User: A tyrosine beside a proline, in a loop near the C-terminus, marks this site on a DUF2116 family Zn-ribbon domain-containing protein from a Flavobacteriales bacterium.

The target sequence is: MEIVYNEIQQCKECGDRLRGRADKRYCHDACRSAFNNRKNKALLDPIKSINMALSRNRKILKEVYDLVGDENSVNVRKLIIKGFLFDYYTHIQDASDGKKYKYCYDFGYVESSNGEYLISKYPVTYL

The starting nanobody is: QVQLVESGGGLVQPGRSLRLSCAASGYDLSEYRMAWYRQAPGKQRELVASISSSGSIKYADSVKGRFTISRDNGKNTVYLQMNSLKPEDTAVYYCNVFHGPYWGQGTQVTVSS

Computed backbone of the complex, before any changes:
């Protein structure tokens, strides 16, 4: 049985008609590289992914802070339900209460007791 | 850097009053919980009073009823009104954003006859 793939007769990158064997996919190595680089760039943008996580975490911390302020703890499940990503933060700051707050920009979080978190707001100084 | 300058300290007799001021440059105090702390010689720095961005106020038990924290957002300034001063109030007083790690020079308050 002969299988013919007519849609493969054009370069996947530039669209030019291909000459040669039926299994050819690209007219040049440069076209192959460009196609693979574009495809991989859309799948592997860690800068955008991390920036989105930090931005979403800040929004979640602000929402909780607006509800409960900085003196009352919240249960960790309040953060989990909102989709908070505990490993994504910009910096750590030793606070005057003896705790190490993790900050997503100007909002921070710290576990104050088992499963309970305090949220703080502190100005971002000098990036 | 966060820039906070404390002022208004001095030497006063017991029972008298002082008003401390904390002025900020570089950021809007109205956005943050602000606090006064004090440190007596040989002792740990302790929280004296705090005022939240929404106006909620807390005091240490040792100063409740005698000290009043307030804020003037138009002047970007926080105050500590200290009435009925006692010798045990003698300390360097510091202003800071609540939980803030950086400290200014403070202002000395000495209560002595």
């Amino acid at each position: 049985m002969e299988i013919v793939y007519n849609e493969i007769q054009q370069c996947k990158e530039c669209g030019d008609r291909l000459r040669g064997r039926a299994d050819k996919r690209y007219c040049h190595d440069a076209c192959r590289s460009a196609f693979n680089n574009r495809k991989n760039k859309a799948l592997l943008d860690p800068i955008k992914s991390i920036n989105m996580a930090l931005s979403r975490n800040r929004k979640i911390l602000k929402e909780v802070y607006d509800l409960v302020g900085d003196e009352n703890s919240v249960n960790v499940r309040k953060l989990i339900i909102k989709g908070f990503l505990f490993d994504y933060y910009t910096h750590i700051q030793d606070a005057s209460d003896g705790k190490k707050y993790k900050y997503c920009y100007d909002f921070g979080y710290v576990e104050s007791s088992n499963g309970e978190y305090l949220i703080s707001k502190y100005p971002v100084t000098y990036l | 850097q966060v820039q906070l300058v404390e002022s208004g300290g001095g030497l006063v007799q017991p029972g008298r009053s002082l008003r401390l001021s904390c002025a900020a440059s570089g950021y809007d105090l109205s956005e943050y919980r602000m606090a006064w702390y004090r440190q007596a010689p040989g002792k740990q720095r302790e929280l004296v009073a705090s005022i939240s961005s929404s106006g909620s106020i807390k005091y240490a038990d040792s100063v409740k009823g005698r000290f009043t924290i307030s804020r003037d957002n138009g002047k970007n300034t926080v105050y500590l009104q200290m009435n009925s001063l006692k010798p045990e109030d003698t300390a360097v007083y510091y202003c800071n954003v609540f939980h803030g790690p950086y400290w200014g020079q403070g202002t000395q308050v000495t209560v002595s006859s």

How should I read the results?

Advisor: Every structure and binding outcome here comes from computation, not experiment. Numbering is sequential along each chain, with no antibody scheme. Edits are always to the binder, and each design is compared with the current lead, initially the starting nanobody, which has no reliable pose.

User: R33Y in CDR1 and P101E in CDR3 replace residues with no known contacts. True or false: predicted binding changes very little.

Advisor: False; it deteriorates. No dependable pose emerges, so contacts cannot explain why.

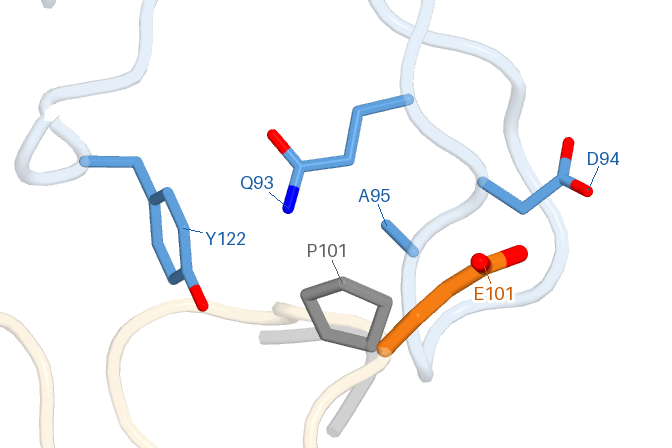
P101E near target Gln93, Ala95 and Tyr122, with the old side chain gray, the new one orange and target residues blue. Each close-up shows one of several predicted models, with close polar atoms joined by dashes; the text goes by what most predictions agree on, which may be fewer bonds.

User: Y27F in CDR1 and G100Q in CDR3 also alter residues without established partners. Characterise the predicted outcome.

Advisor: Impaired binding. The placement stays uncertain, and neither edit can be singled out.

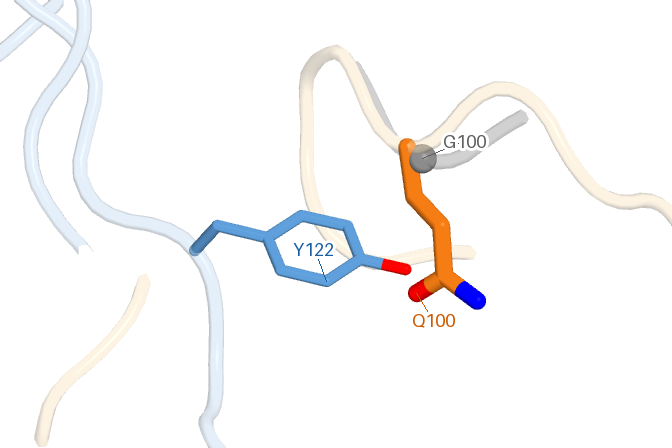
G100Q near target Tyr122.

User: F98L and H99N replace two CDR3 rings, neither reliably placed. Will the target be bound less tightly in the prediction?

Advisor: No, far more tightly. A credible pose appears: Leu98 rests against target Asp70, while Asn99 packs against target Leu118 and hydrogen-bonds to the Ile119 backbone and, through its own backbone, to Tyr101. The smaller side chains may let the loop settle against the target's strands. Both edits enter the current lead.

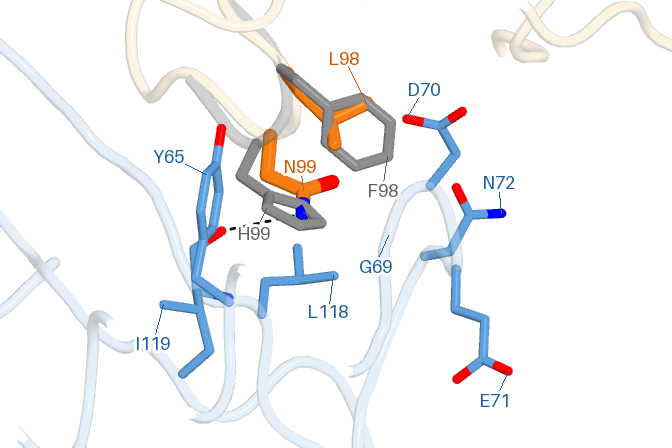
F98L and H99N near target Tyr65, Asp70, Leu118 and Ile119, with the old binder laid onto the new pose.

User: Next come N99S, G100Y and P101G. Asn99 makes those bonds, Gly100 grazes target Tyr101 and Ser120, and Pro101 packs against target Ala95, Tyr101 and Tyr122 while pairing backbones with Ser96. True or false: modelled binding barely changes.

Advisor: False; it deteriorates sharply, and the pose becomes unreliable. Changing three consecutive residues probably disrupts the loop's shape.

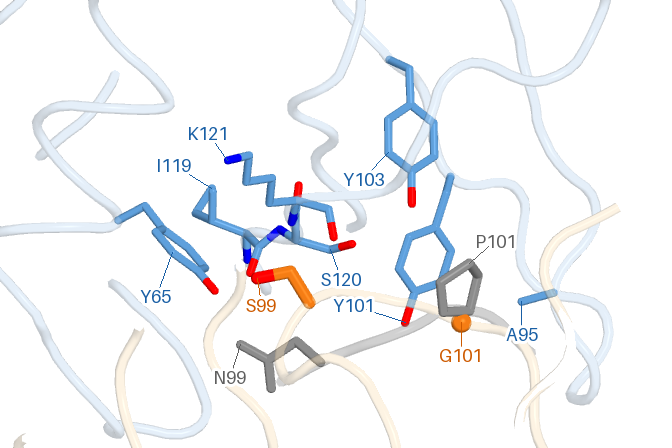
N99S and P101G on the earlier pose, near target Ala95, Tyr101 and Ile119.

User: Consider E31D, V97I and Y102S. Glu31's backbone bonds to target Lys121, and Val97 brushes Lys121 and Tyr122. Tyr102 bonds to target Gln93 and packs against it, Ala95 and Tyr122. Characterise the computed outcome.

Advisor: Impaired binding. Ile97 packs against target Tyr122 and Pro123, but Asp31 only skims Lys121 and Ser102 has no lasting partner. The pose shifts, costing binder Ser50 its bond to target Asp70 and Asn99 its hold on Tyr101 and Leu118. These losses apparently outweigh the new contacts.

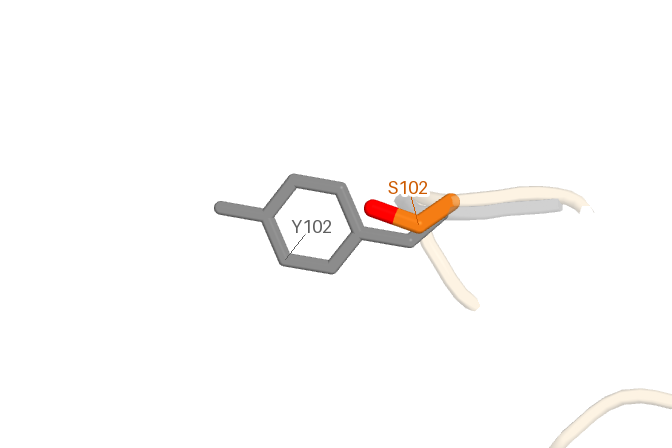
Y102S, with the old binder laid onto the new pose and no target residue close enough to draw.

User: G26K changes a CDR1 residue with no stable contact, and P101R replaces the proline lying against target Ala95, Tyr101 and Tyr122. Is looser binding predicted?

Advisor: Yes, much looser, with no trustworthy pose. Long, charged arginine plausibly fits the proline's niche poorly, though Lys26 could contribute.

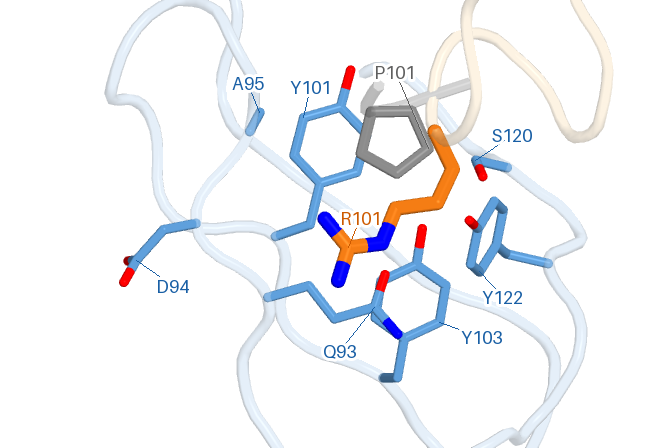
P101R on the earlier pose, near target Ala95, Tyr101 and Tyr122.

User: Y102Q alone removes the ring touching target Gln93, Ala95 and Tyr122. True or false: predicted binding hardly moves.

Advisor: False; it falls steeply, and the pose is no longer dependable. In this particular sequence, the ring may help steady CDR3.

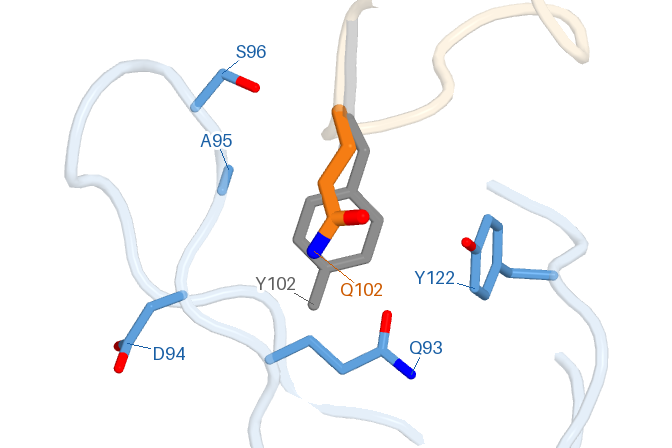
Y102Q on the earlier pose, near target Gln93, Ala95 and Tyr122.

User: S52K replaces a CDR2 serine that has no consistent target contact. Characterise the expected outcome.

Advisor: Essentially unchanged binding. Lys52 finds no steady partner either, which probably explains it. The current lead stays.

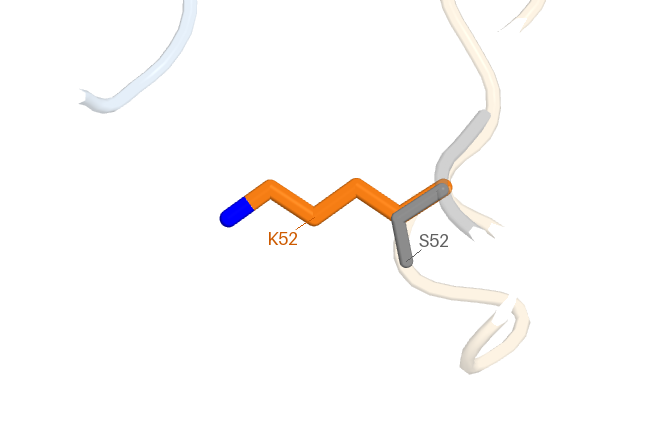
S52K, with no target residue close enough to draw.

User: Now S52K joins K58H and Y102N. Ser52 is free, Lys58 grazes target Asp70, and Tyr102 contacts target Gln93, Ala95 and Tyr122. Will modelled binding weaken?

Advisor: No, it strengthens. His58 packs against and hydrogen-bonds to target Glu71, Lys52 brushes Asp70, and Asn102 lightly touches Gln93 through Ser96 and Tyr122. A better CDR2 fit to the acidic loop may be responsible, but no edit is isolated. All three join the current lead.

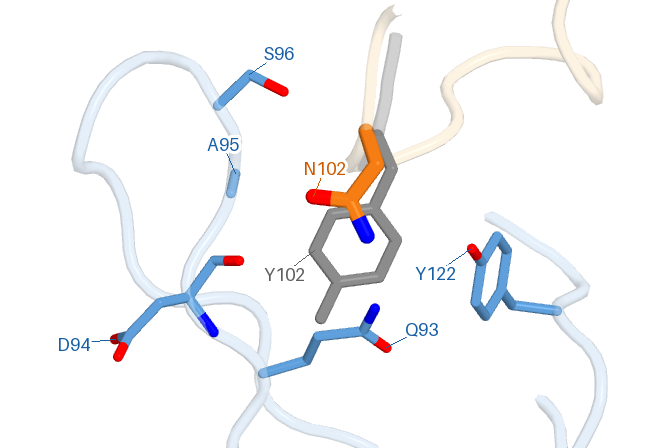
Y102N near target Gln93, Ala95, Ser96 and Tyr122.

User: N102Q lengthens that lightly touching asparagine. True or false: computed binding changes very little.

Advisor: True. Gln102 hydrogen-bonds to target Ser96 and the Asp94 backbone, perhaps merely replacing bonds to water. Asn102 is kept.

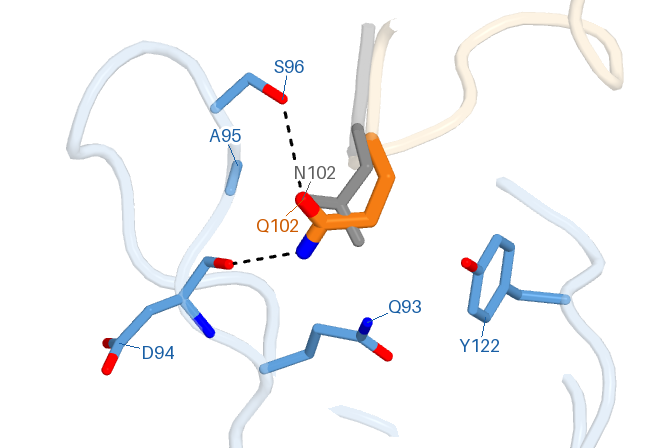
N102Q near target Asp94 and Ser96.

User: V97I enlarges a valine now packed against target Tyr122. Characterise the predicted outcome.

Advisor: Improved binding. Ile97 reaches target Pro123 as well as Tyr122, so its extra carbon probably buries more nonpolar surface. An edit from an earlier losing combination helps alone here, and it enters the current lead.

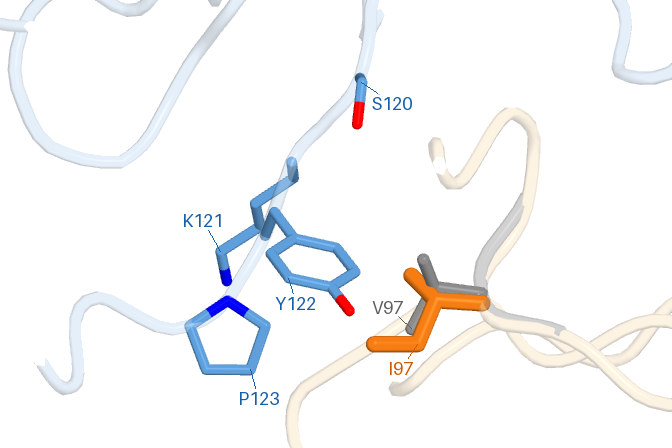
V97I near target Tyr122 and Pro123.

User: H58Y replaces the histidine that bonds to and packs against target Glu71. Is the target predicted to be held less tightly?

Advisor: No, about equally tightly. Tyr58 keeps the packing without the bond, and Asn99 loses a backbone bond to target Ser120. A ring beside Glu71 may suffice here. His58 stays.

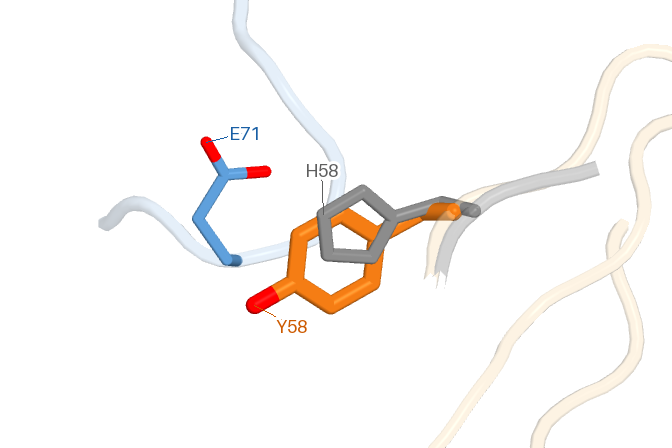
H58Y beside target Glu71.

User: H58Y now accompanies N102Q. His58 contacts target Glu71, and Asn102 bonds to the target's Ser96 backbone in this lead. True or false: modelled binding is little changed.

Advisor: True. Tyr58 packs against Glu71, Gln102 bonds to target Asp94 and Ser96, and binder Trp103 settles against Ser96. The exchanges seem to balance, and neither edit is adopted.

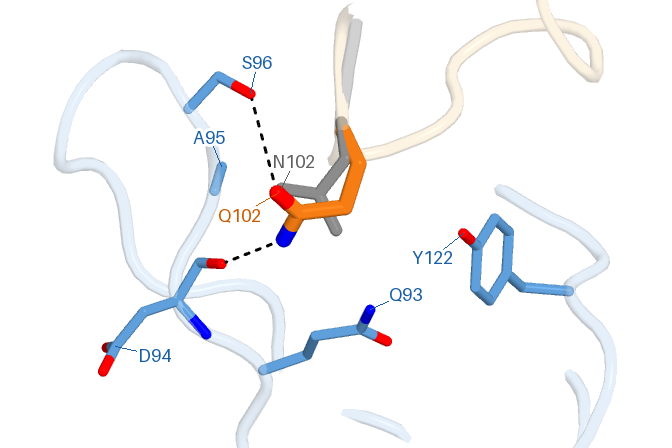
N102Q near target Asp94, Ala95 and Ser96.

User: P101S alone replaces the proline that packs against target Gln93, Ala95, Tyr101 and Tyr122 and pairs backbones with Ser96. Characterise the computed outcome.

Advisor: Severely impaired binding. Ser101 only bonds to Gln93, and the pose shifts. Binder Glu31 gains a salt bridge to target Lys121, but Arg33 loses its bridges to Asp66 and Asp70. Proline's rigid, nonpolar ring probably both fills the niche and orients the binder.

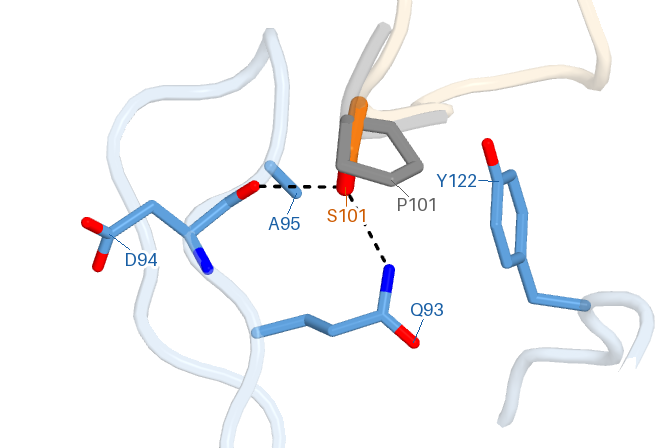
P101S near target Gln93, Ala95 and Tyr122, with the old binder laid onto the new pose.

User: Take Y27H, N99Q and P101E. Tyr27 lies against target Pro123, Asn99 contacts target Tyr101 and Leu118 through Ser120, and Pro101 fills its niche. Will predicted binding be weaker?

Advisor: Yes, far weaker, with no reliable pose. Losing the proline could be enough, so the other edits cannot be judged.

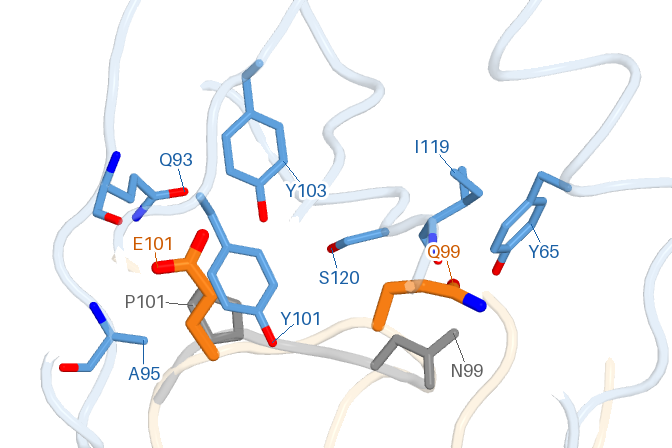
N99Q and P101E on the earlier pose, near target Ala95, Tyr101 and Ile119.

User: Y32F comes with H58Y. Tyr32 packs against target Lys121, Tyr122 and Pro123, and His58 bonds to Glu71. True or false: expected binding changes very little.

Advisor: False; it deteriorates greatly. Phe32 keeps the same partners, while Tyr58 lies against target Asp70 instead. Lys52 loses the salt bridge it makes with Asp70 in the current lead, and Asn99 its bond to target Ser120. These changes do not clearly explain so large a drop.

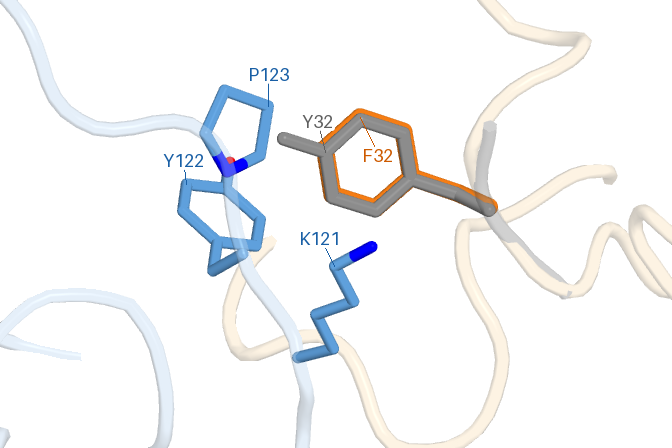
Y32F near target Lys121, Tyr122 and Pro123.

User: Now Y32F and H58Y, replacing those same two rings, come with N102Q, replacing the asparagine bonded to target Ser96. Characterise the predicted outcome.

Advisor: Roughly unchanged binding, so the current lead stays. Phe32 keeps its packing, Tyr58 meets target Glu71, Gln102 bonds to Asp94 and Ser96, and Trp103 touches Ser96. The same Lys52 and Asn99 interactions are missing, so Gln102 seems to compensate in this background.

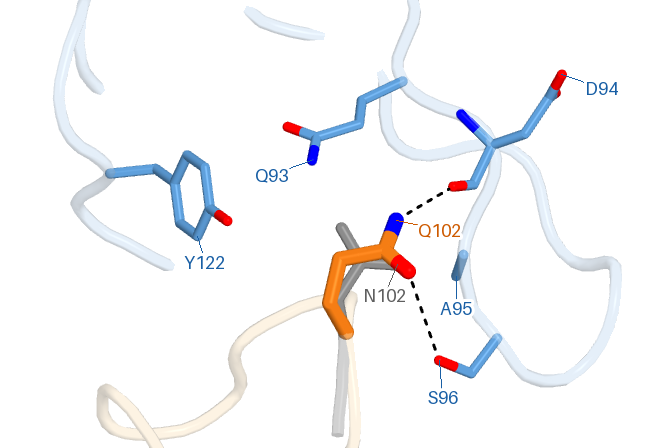
N102Q near target Gln93, Asp94 and Ser96.

User: Consider R33K, P101G and N102T. Arg33 packs against target Tyr65, bonds to its backbone and forms salt bridges with Asp66 and Asp70. Pro101 sits in its niche, and Asn102 bonds to Ser96. Will the modelled grip loosen?

Advisor: Yes, greatly, leaving no credible pose. Lysine may not reproduce arginine's several bonds, and glycine lacks proline's rigidity, but their effects cannot be separated.

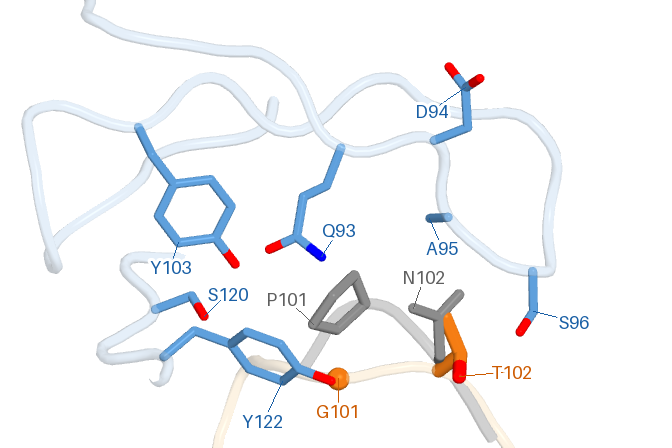
P101G and N102T on the earlier pose, near target Ala95, Ser96 and Tyr122.

User: Y32F and N102Q change the ring against target Lys121 through Pro123 and the amide bonded to Ser96. True or false: predicted binding stays much the same.

Advisor: True. Phe32 keeps its partners, Gln102 bonds to target Asp94 and Ser96, and Trp103 touches Ser96, while Asn99 loses its Ser120 bond. Tyr32's hydroxyl appears dispensable in this combination. Neither edit is kept.

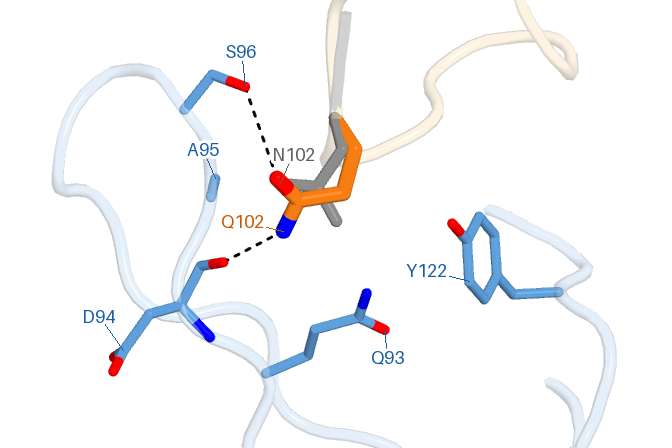
N102Q near target Asp94, Ser96 and Tyr122.

User: Which design is best overall?

Advisor: The current lead, carrying S52K, K58H, V97I, F98L, H99N and Y102N, has a confidently modelled interface and is predicted to bind far better than the start.

Its sequence is: QVQLVESGGGLVQPGRSLRLSCAASGYDLSEYRMAWYRQAPGKQRELVASIKSSGSIHYADSVKGRFTISRDNGKNTVYLQMNSLKPEDTAVYYCNILNGPNWGQGTQVTVSS

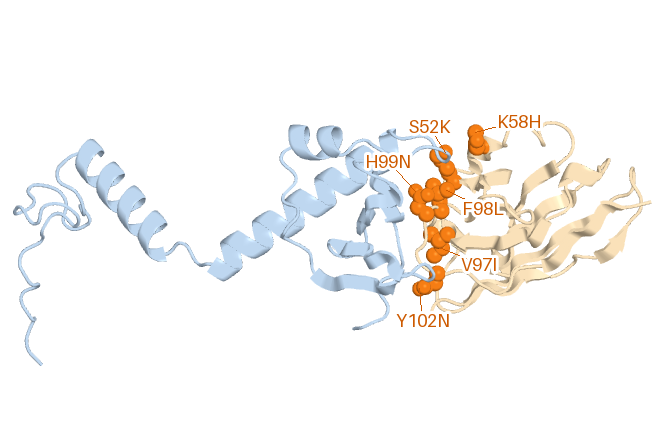
The whole final complex, with the target pale blue, the binder pale orange and side chains that differ from the start as orange spheres.

User: What does this target want from a binder?

Advisor: The predictions favor a compact CDR3: Leu98 against target Tyr65 and Asp70, Asn99 bonding along the Leu118 to Ser120 strand, then Gly100, and Pro101 nestled among target Gln93, Ala95, Tyr101 and Tyr122. The target's Tyr122 and Pro123 suit nonpolar packing from binder Ile97 and an aromatic ring at 32. Its acidic Asp66, Asp70 and Glu71 suit positive or hydrogen-bonding partners, here Arg33, Ser50, Lys52 and His58. Binder position 102 accepts either asparagine or glutamine in the final background.

The predictions disfavor replacing Pro101 above all, since every design that does so fares worse. They also caution against assuming that tolerated edits combine safely, as with Y32F and H58Y without Gln102, or that extra hydrogen bonds mean a tighter fit.